Our target is a nucleoid-associated protein from Elusimicrobiota, with this sequence: MELFKMAKEAMSMRSKFSEMDKKLKAHILDIEYKGIKIKVNAKNEFLELSIPDDLLKESKDKIEKVVLNAFSEASKKSQEVMAEEAKKITGGLKIPGM

The site is mostly helical. It combines a stretch rich in methionine and alanine near the N-terminus, a loop in the middle of the chain, and residues toward the C-terminus.

We start from a minibinder of 73 residues: SSVFLRLARFLLRLVNSLIRKFQAAVAKDPGSEEMRSTLAKLKKLRRGVVAEVEREEADDAADRALLGGRQPN

In silico complex, binder last:
């Protein structure tokens, strides 16, 4: 591949990376887990938490466990969306450590 | 996030490699303004990519602290 073409591709990749960051922050996921509602963006930034009244009747230990599981689920889905979008930007390019 | 950190680090390695190659090319053909201009643009790009790697390293460290080092299955 010609050196000038590679330089242009590196510059384009930087631009796409910046655009993708903005898109992922704007991509809001609404996650529901056992009545708990979470809003998280695709950059794993948590924006909202709602615990249903019925869960508040349970023991402290139960509430804490269900809430932690809800955050784990939300984070998993956020990372899945991010991975899908990263794949589009790289065009399937293999990145060491991926 | 770790995905963005890996992408930023890959881009930094690519830019460093290109800078080395363009420096060698400029040494062989000092009169090429196109090569010198491209080298300058790559050096500017590298400054921005280094800043991005630093931001992504901070974000990744914060994410790991939030998750307590736990790995999802």

Its two helices lay mostly hydrophobic side chains against the target. Every structure and outcome here comes from computation, and none from measurement. In each round we make one or two swaps in the binder and compare the variant with the baseline, the best design so far.

Met35, in the binder's second helix, rests against the target's Phe4. Does Met35Tyr retain, exceed, or fall short of the starting design's binding? It is predicted to retain it. Tyrosine meets the same phenylalanine, and a ring apparently offers no more than the flexible methionine does. A tie leaves the baseline unchanged.

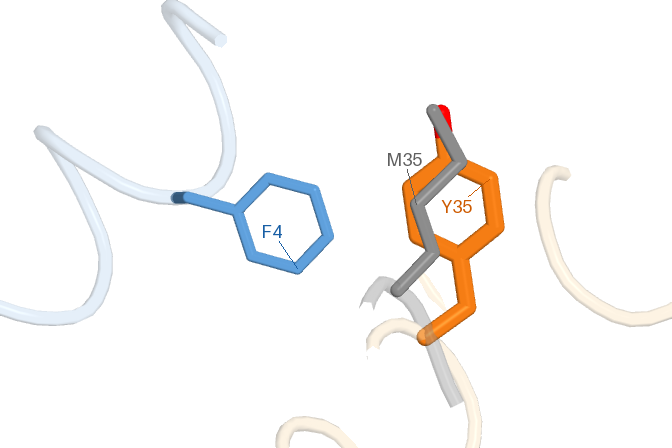
Met35Tyr beside the target's Phe4, with the old side chain in gray, the new one in orange and the target's residues in blue. Each close-up shows one of several predicted models, with close polar atoms joined by dashes; a bond that most other predictions lack is treated as absent in the text.

One turn along, the binder's Thr38 also touches the target's Phe4. Does Thr38Ser enhance binding? No, predicted binding is essentially unaltered. Serine keeps the contact, which suggests that threonine's extra methyl group contributes little.

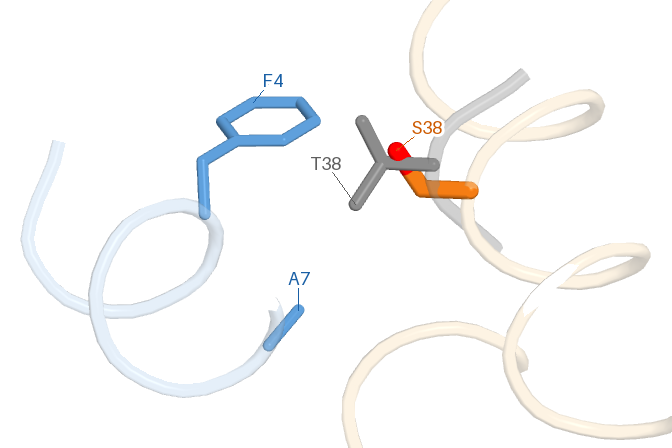
Thr38Ser with the target's Phe4 and Ala7.

Lys21, in the binder's first helix, lies against the target's Leu3. Is it true that Lys21Arg would impair recognition? Not true; modelled recognition stays steady. Arginine also lies against Leu3, probably because both side chains offer a hydrocarbon stem beneath their charge.

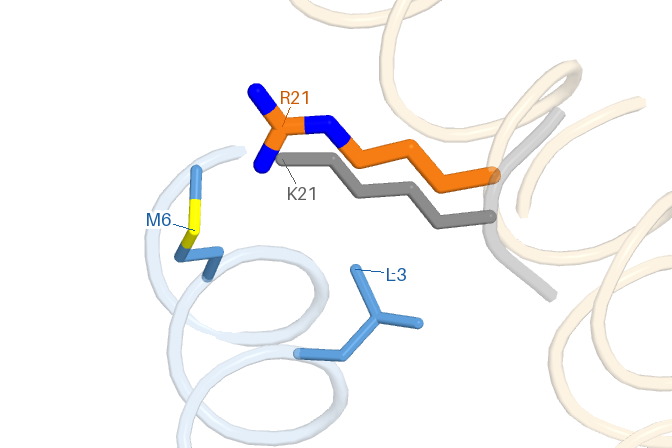
Lys21Arg with the target's Leu3 and Met6.

The binder has its own Phe4, which sits among the target's Phe17, Met20, Asp21 and Leu24. Does Phe4Arg strengthen or weaken the complex? It does neither, by prediction. Arginine touches the target's Phe17, Met20 and Met82 but brings a positive charge near its Lys43, whose salt bridge to binder Glu56 disappears. Binder Leu7 meanwhile reaches target Ile89, so gains and losses may cancel.

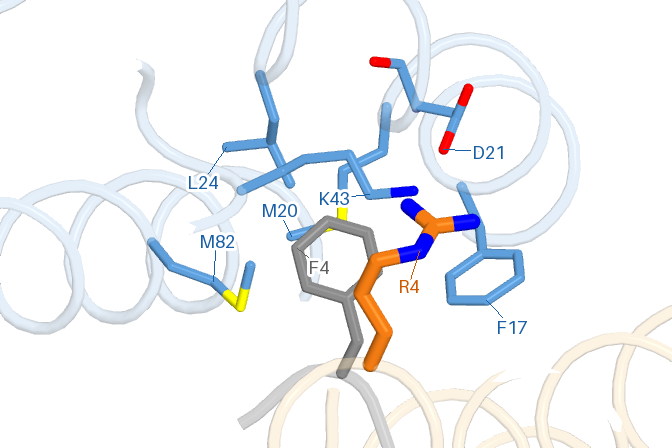
Phe4Arg among the target's Phe17, Met20, Asp21, Leu24, Lys43 and Met82.

Val49, in the binder's second helix, only grazes the target's Arg14, while Arg70, in the binder's tail, has no lasting partner. What is your verdict on Val49Tyr with Arg70Lys: a help, a hindrance, or neither? Neither, really, for predicted binding. Tyrosine meets the target's Arg14 and Phe17 and hydrogen-bonds to the Arg14 backbone, while the lysine stays free. However, binder Phe10 loses target Met13, and binder Leu11 loses target Ala10 and Arg14, so the new packing may simply replace the old.

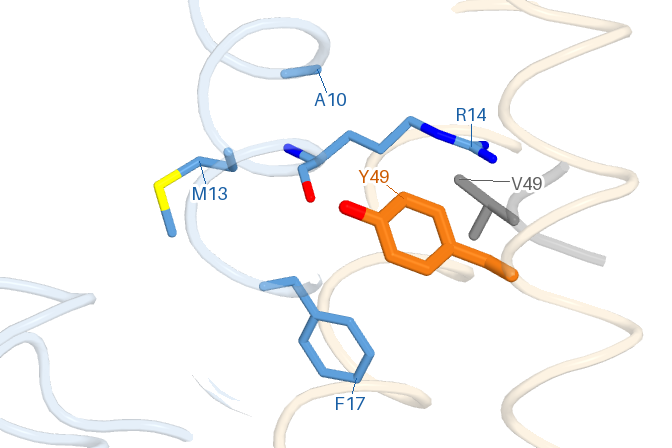
Val49Tyr with the target's Ala10, Met13, Arg14 and Phe17.

Leu14, in the binder's first helix, covers the target's Ala10. If Leu14Glu were made, would it lose grip? No, its grip is expected to stay about the same. Glutamate makes no stable contact with the target, so the leucine's small patch seems dispensable.

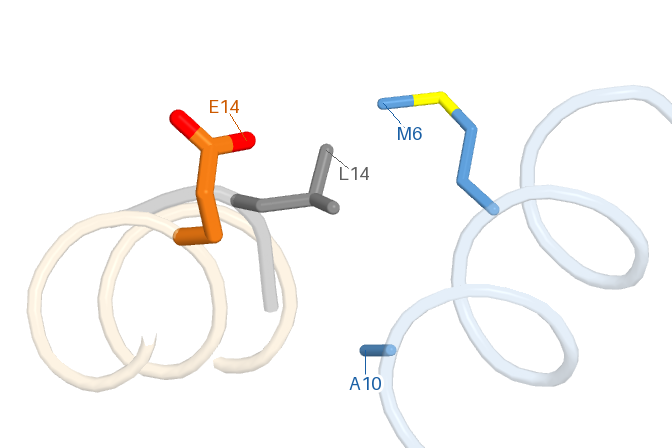
Leu14Glu with the target's Met6 and Ala10.

Asp63, late in the binder's second helix, brushes the target's loop residue Asn44. Does Asp63Val retain, exceed, or fall short of the baseline's binding? It exceeds it in the prediction, and this variant becomes the baseline. Valine still only brushes Asn44, but the binder's Ser2, Val3 and Leu67 gain contacts with the target's Met82, Ala83 and Phe71, respectively. Removing a charge may let this end of the binder settle closer.

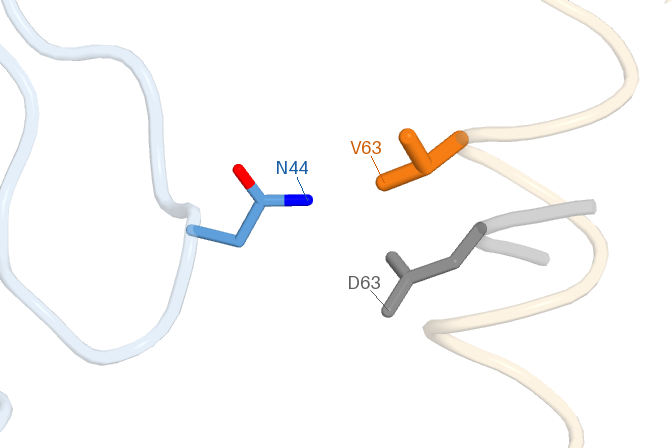
Asp63Val beside the target's Asn44.

Arg13, in the binder's first helix, just reaches the target's Pro96, and Leu45, in its second, presses on the target's Ala10, Met11 and Arg14. Does Arg13Tyr with Leu45Met enhance binding? No, computed binding is much the same. Tyrosine finds no steady partner, while methionine keeps those of the leucine, as we might expect of a similar hydrophobic side chain. Elsewhere, binder Val49 gains target Arg14 and binder Leu7 loses target Met98.

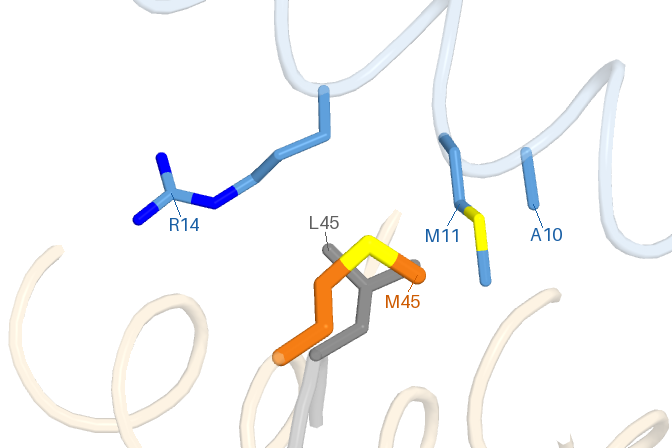
Leu45Met with the target's Ala10, Met11 and Arg14.

Val15, in the binder's first helix, makes glancing contact with the target's Ala10. Suppose someone says Val15Tyr would impair recognition: true? Not true; predicted recognition holds steady. Tyrosine leans on the target's Ala10 and Arg14 and hydrogen-bonds to the Ala10 backbone. Binder Leu45 loses that alanine, though, and binder Ser2 loses target Met82, which may offset the gain.

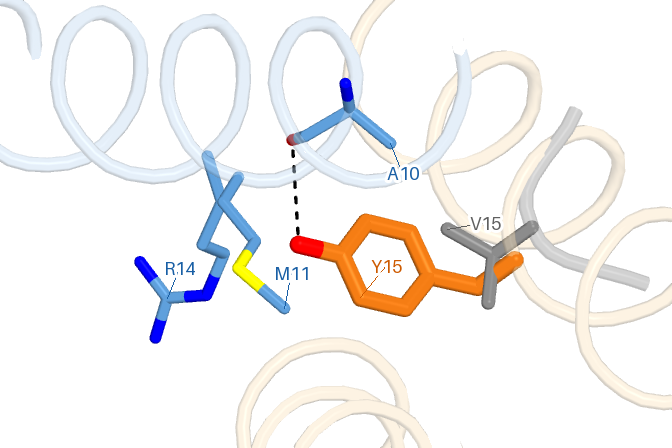
Val15Tyr with the target's Ala10, Met11 and Arg14.

A turn farther on, the binder's Leu18 rests on the target's Met6. Does Leu18Phe strengthen or weaken the complex? It weakens the modelled complex, so leucine stays. The ring touches both Met6 and Ala10 of the target, while binder Leu14 loses its contact with Ala10. Since Leu14Glu gave up that contact harmlessly, the likelier trouble is an awkward fit of the rigid ring between the helices.

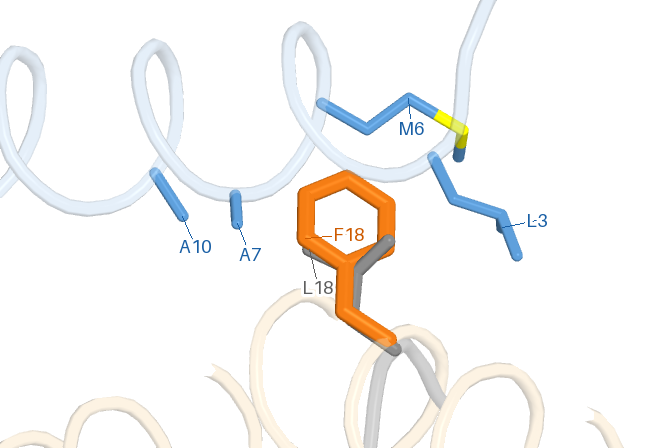
Leu18Phe with the target's Leu3, Met6, Ala7 and Ala10.

Phe22, in the same binder helix, spans the target's Leu3, Phe4 and Ala7. Would you call Phe22Val a help, a hindrance, or neither? Neither, as far as predicted binding goes. Valine keeps only Leu3, and binder Leu14 loses target Ala10, but binder Arg13 gains a hydrogen bond to the backbone of target Pro96. That may compensate, although the contacts do not fully explain such tolerance.

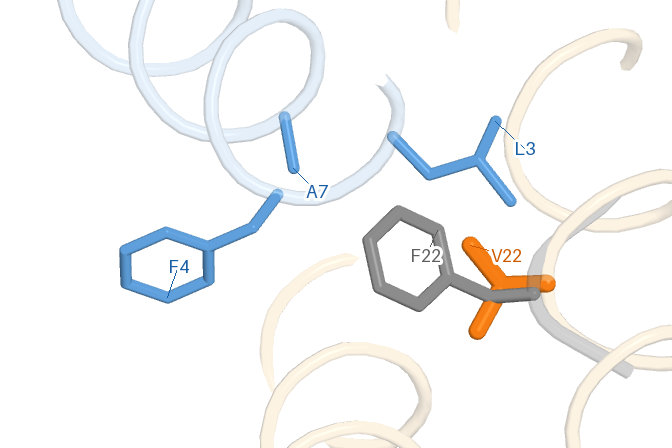
Phe22Val with the target's Leu3, Phe4 and Ala7.

Phe10, in the binder's first helix, nestles against the target's Met13, Ile95 and Pro96. Would a Phe10Tyr variant lose grip? No, its modelled grip stays the same. Tyrosine keeps those partners, so the shared ring probably does the work. A hydrogen bond from binder Arg70 to target Asn69 disappears without evident cost.

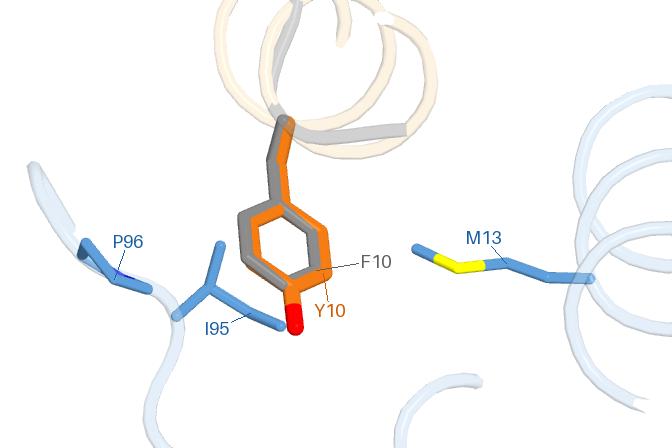
Phe10Tyr with the target's Met13, Ile95 and Pro96.

Leu42, in the binder's second helix, sits on the target's Ala7. Does Leu42Val match, exceed, or fall short of the baseline? It matches it in predicted binding. The shorter valine only skims the target's Ala7 and Met11, while distant binder Leu67 picks up target Ser72. Close packing at position 42 appears not to be essential.

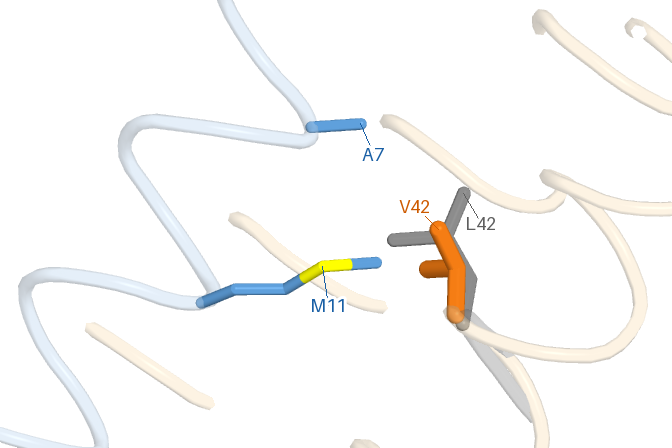
Leu42Val with the target's Ala7 and Met11.

Asp59, in the binder's second helix, has no consistent contact with the target. Does Asp59His enhance binding? Yes, it is predicted to, and His59 joins Val63 in the baseline. Histidine hydrogen-bonds to the backbone of the target's Asn44 and lies against its Glu45. A plausible reason is that a hydrogen-bond donor suits this loop better than a negative charge near a glutamate.

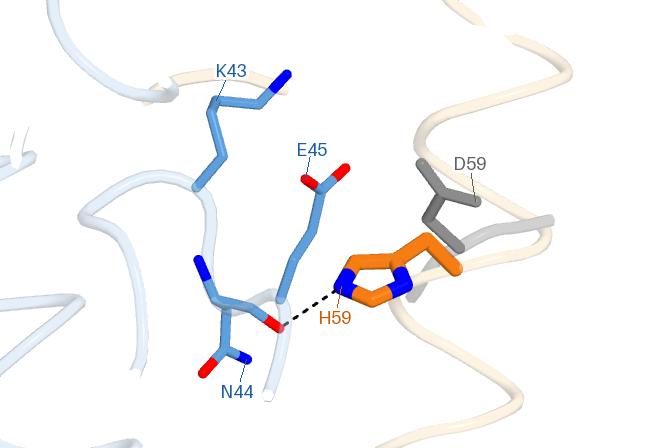
Asp59His with the target's Lys43, Asn44 and Glu45.

In the binder's second helix, Lys41 touches the target's Met11, and Gly48 scarcely reaches the target's Arg14. Is it true that Lys41Phe with Gly48Glu would impair recognition? Not true; computed recognition stays level. Phenylalanine keeps Met11, and glutamate forms a salt bridge with Arg14. Yet the binder's Leu11, Leu42 and Leu45 lose the target's Ala10, Ala7 and Met11, respectively, so lost packing may cancel the bridge.

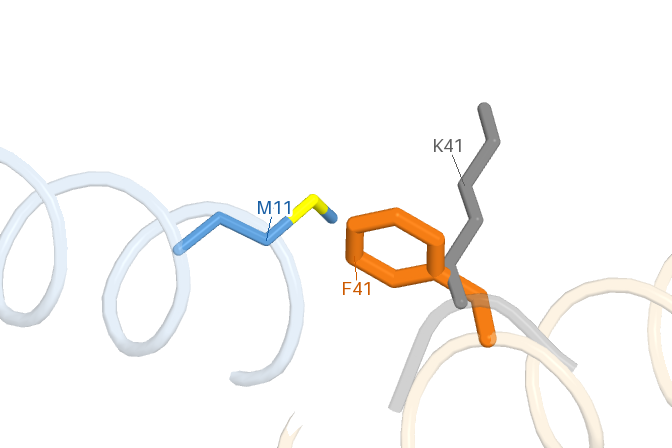
Lys41Phe beside the target's Met11.

Ala8, in the binder's first helix, contacts the target's Phe17, and Pro72, in the binder's tail, contacts the target's Lys76. Does Ala8Leu with Pro72Asn strengthen or weaken the complex? It strengthens the predicted complex, and both swaps enter the baseline. Leucine only grazes Phe17, and asparagine lightly touches the target's Lys76 and Gln79. Nearby, binder Leu11 gains Phe17, while binder Glu52 leaves that ring and forms a salt bridge with target Arg14. The binder's Phe4 and Arg6 lose the target's Leu24 and Met98, respectively. The benefit may lie in this rearrangement, and we cannot assign it to either swap alone.

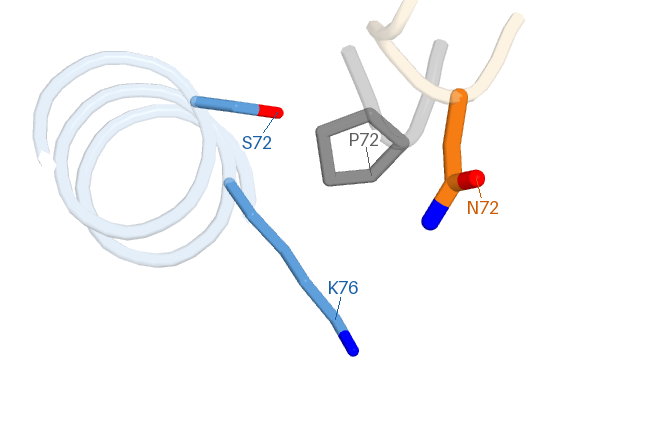
Pro72Asn with the target's Ser72 and Lys76.

Leu67, near the end of the binder's second helix, lies on the target's Phe71 and Ser72, while Gln71 in the binder's tail has no regular partner. What is your verdict on Leu67Tyr with Gln71Asn: help, hindrance, or neither? A hindrance to predicted binding, so neither swap is kept. Tyrosine keeps the target's Phe71 but trades Ser72 for Phe46, and the asparagine stays unengaged. The larger, more polar side chain may fit poorly, though the pair does not isolate it.

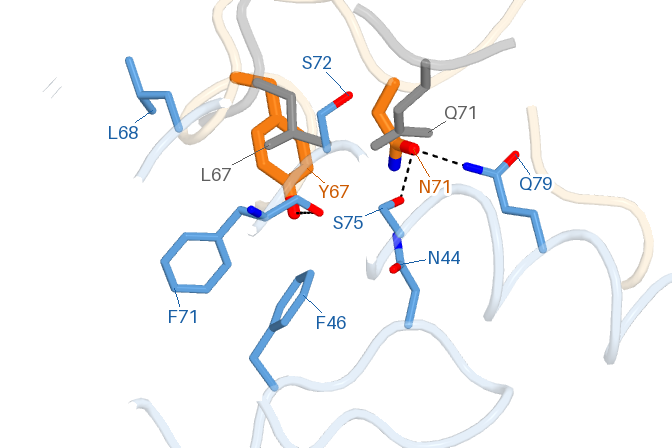
Leu67Tyr and Gln71Asn with target residues including Phe46, Phe71 and Ser72.

The binder's Glu52 now lies along the target's Arg14 and forms a salt bridge with it. If Glu52Gln were made, would it lose grip? No, its grip is predicted to hold, and the baseline stands. Glutamine hydrogen-bonds to Arg14, while the binder's Arg6 and Val49 gain the target's Met98 and Arg14, respectively. A neutral polar partner seems sufficient, which cautions us against crediting the earlier gain to the charge pair alone.

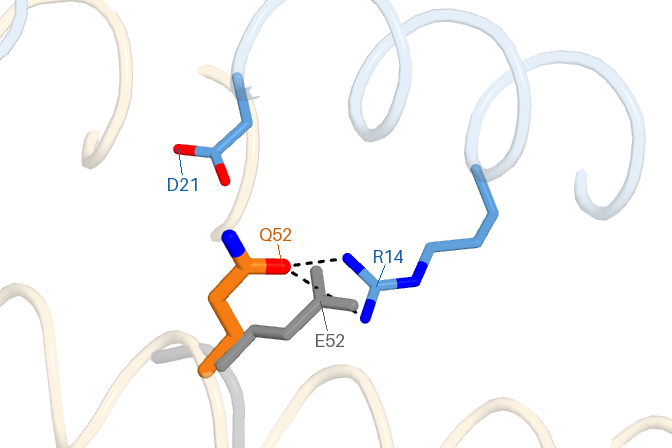
Glu52Gln with the target's Arg14 and Asp21.

In the binder's first helix, Leu14 covers the target's Ala10, and Leu18 the target's Met6. Does Leu14Val with Leu18Phe retain, exceed, or fall short of the baseline's binding? It is predicted to fall short, and both leucines stay. Valine hardly reaches Ala10, while phenylalanine again spreads over Met6 and Ala10. The ring is the likelier cause, since it was unfavorable alone on an earlier baseline.

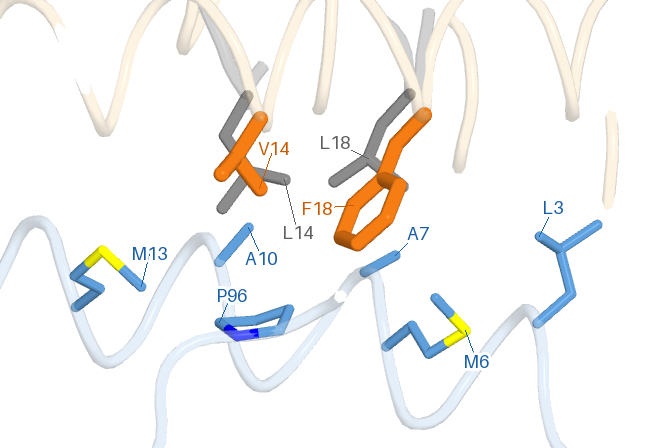
Leu14Val and Leu18Phe with target residues including Met6, Ala7 and Ala10.

The best design overall carries Ala8Leu, Asp59His, Asp63Val and Pro72Asn: SSVFLRLLRFLLRLVNSLIRKFQAAVAKDPGSEEMRSTLAKLKKLRRGVVAEVEREEAHDAAVRALLGGRQNN

Its predicted binding is far better than that of the start, and its interface is modelled with confidence.

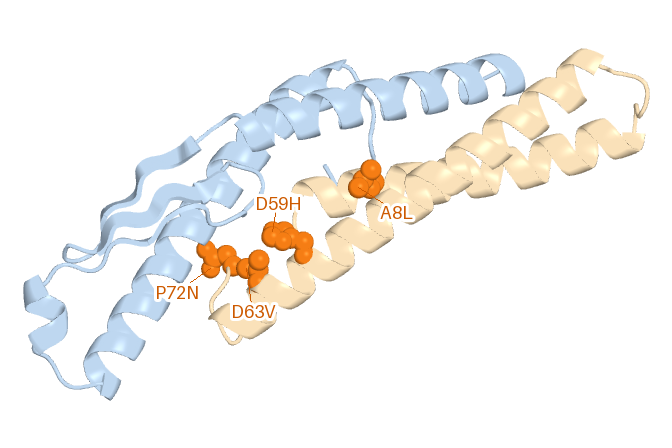
The whole final complex, with the target in pale blue, the binder in pale orange and the side chains that differ from the start as orange spheres.

So what does this target want from a binder? The predictions favor a long hydrophobic face along its N-terminal helical stretch. The binder's Phe4, Leu7, Phe10 and Leu11 gather around the target's Met13, Phe17 and Met20, while the binder's Leu18, Phe22, Leu42 and Leu45 cover the target from Leu3 to Arg14. Much of this face tolerates individual changes, including smaller side chains at binder positions 22 and 42, but position 18 prefers leucine to phenylalanine.

Beside the target's loop from Lys43 to Phe46, the predictions favor histidine at binder position 59, bonding to the backbone, and valine at 63, which in the final model joins binder Leu66 against target Phe46. Binder Glu56 pairs with target Lys43, and either glutamate or glutamine at 52 suits target Arg14. Leucine at 8 and asparagine at 72 are favored as a pair.

The predictions argue against aspartate at binder positions 59 and 63, phenylalanine at 18 and, less certainly, tyrosine in place of leucine at 67. They also show no reward for the bulkier side chains tried around the target's Arg14, where new contacts arrive as existing packing is lost.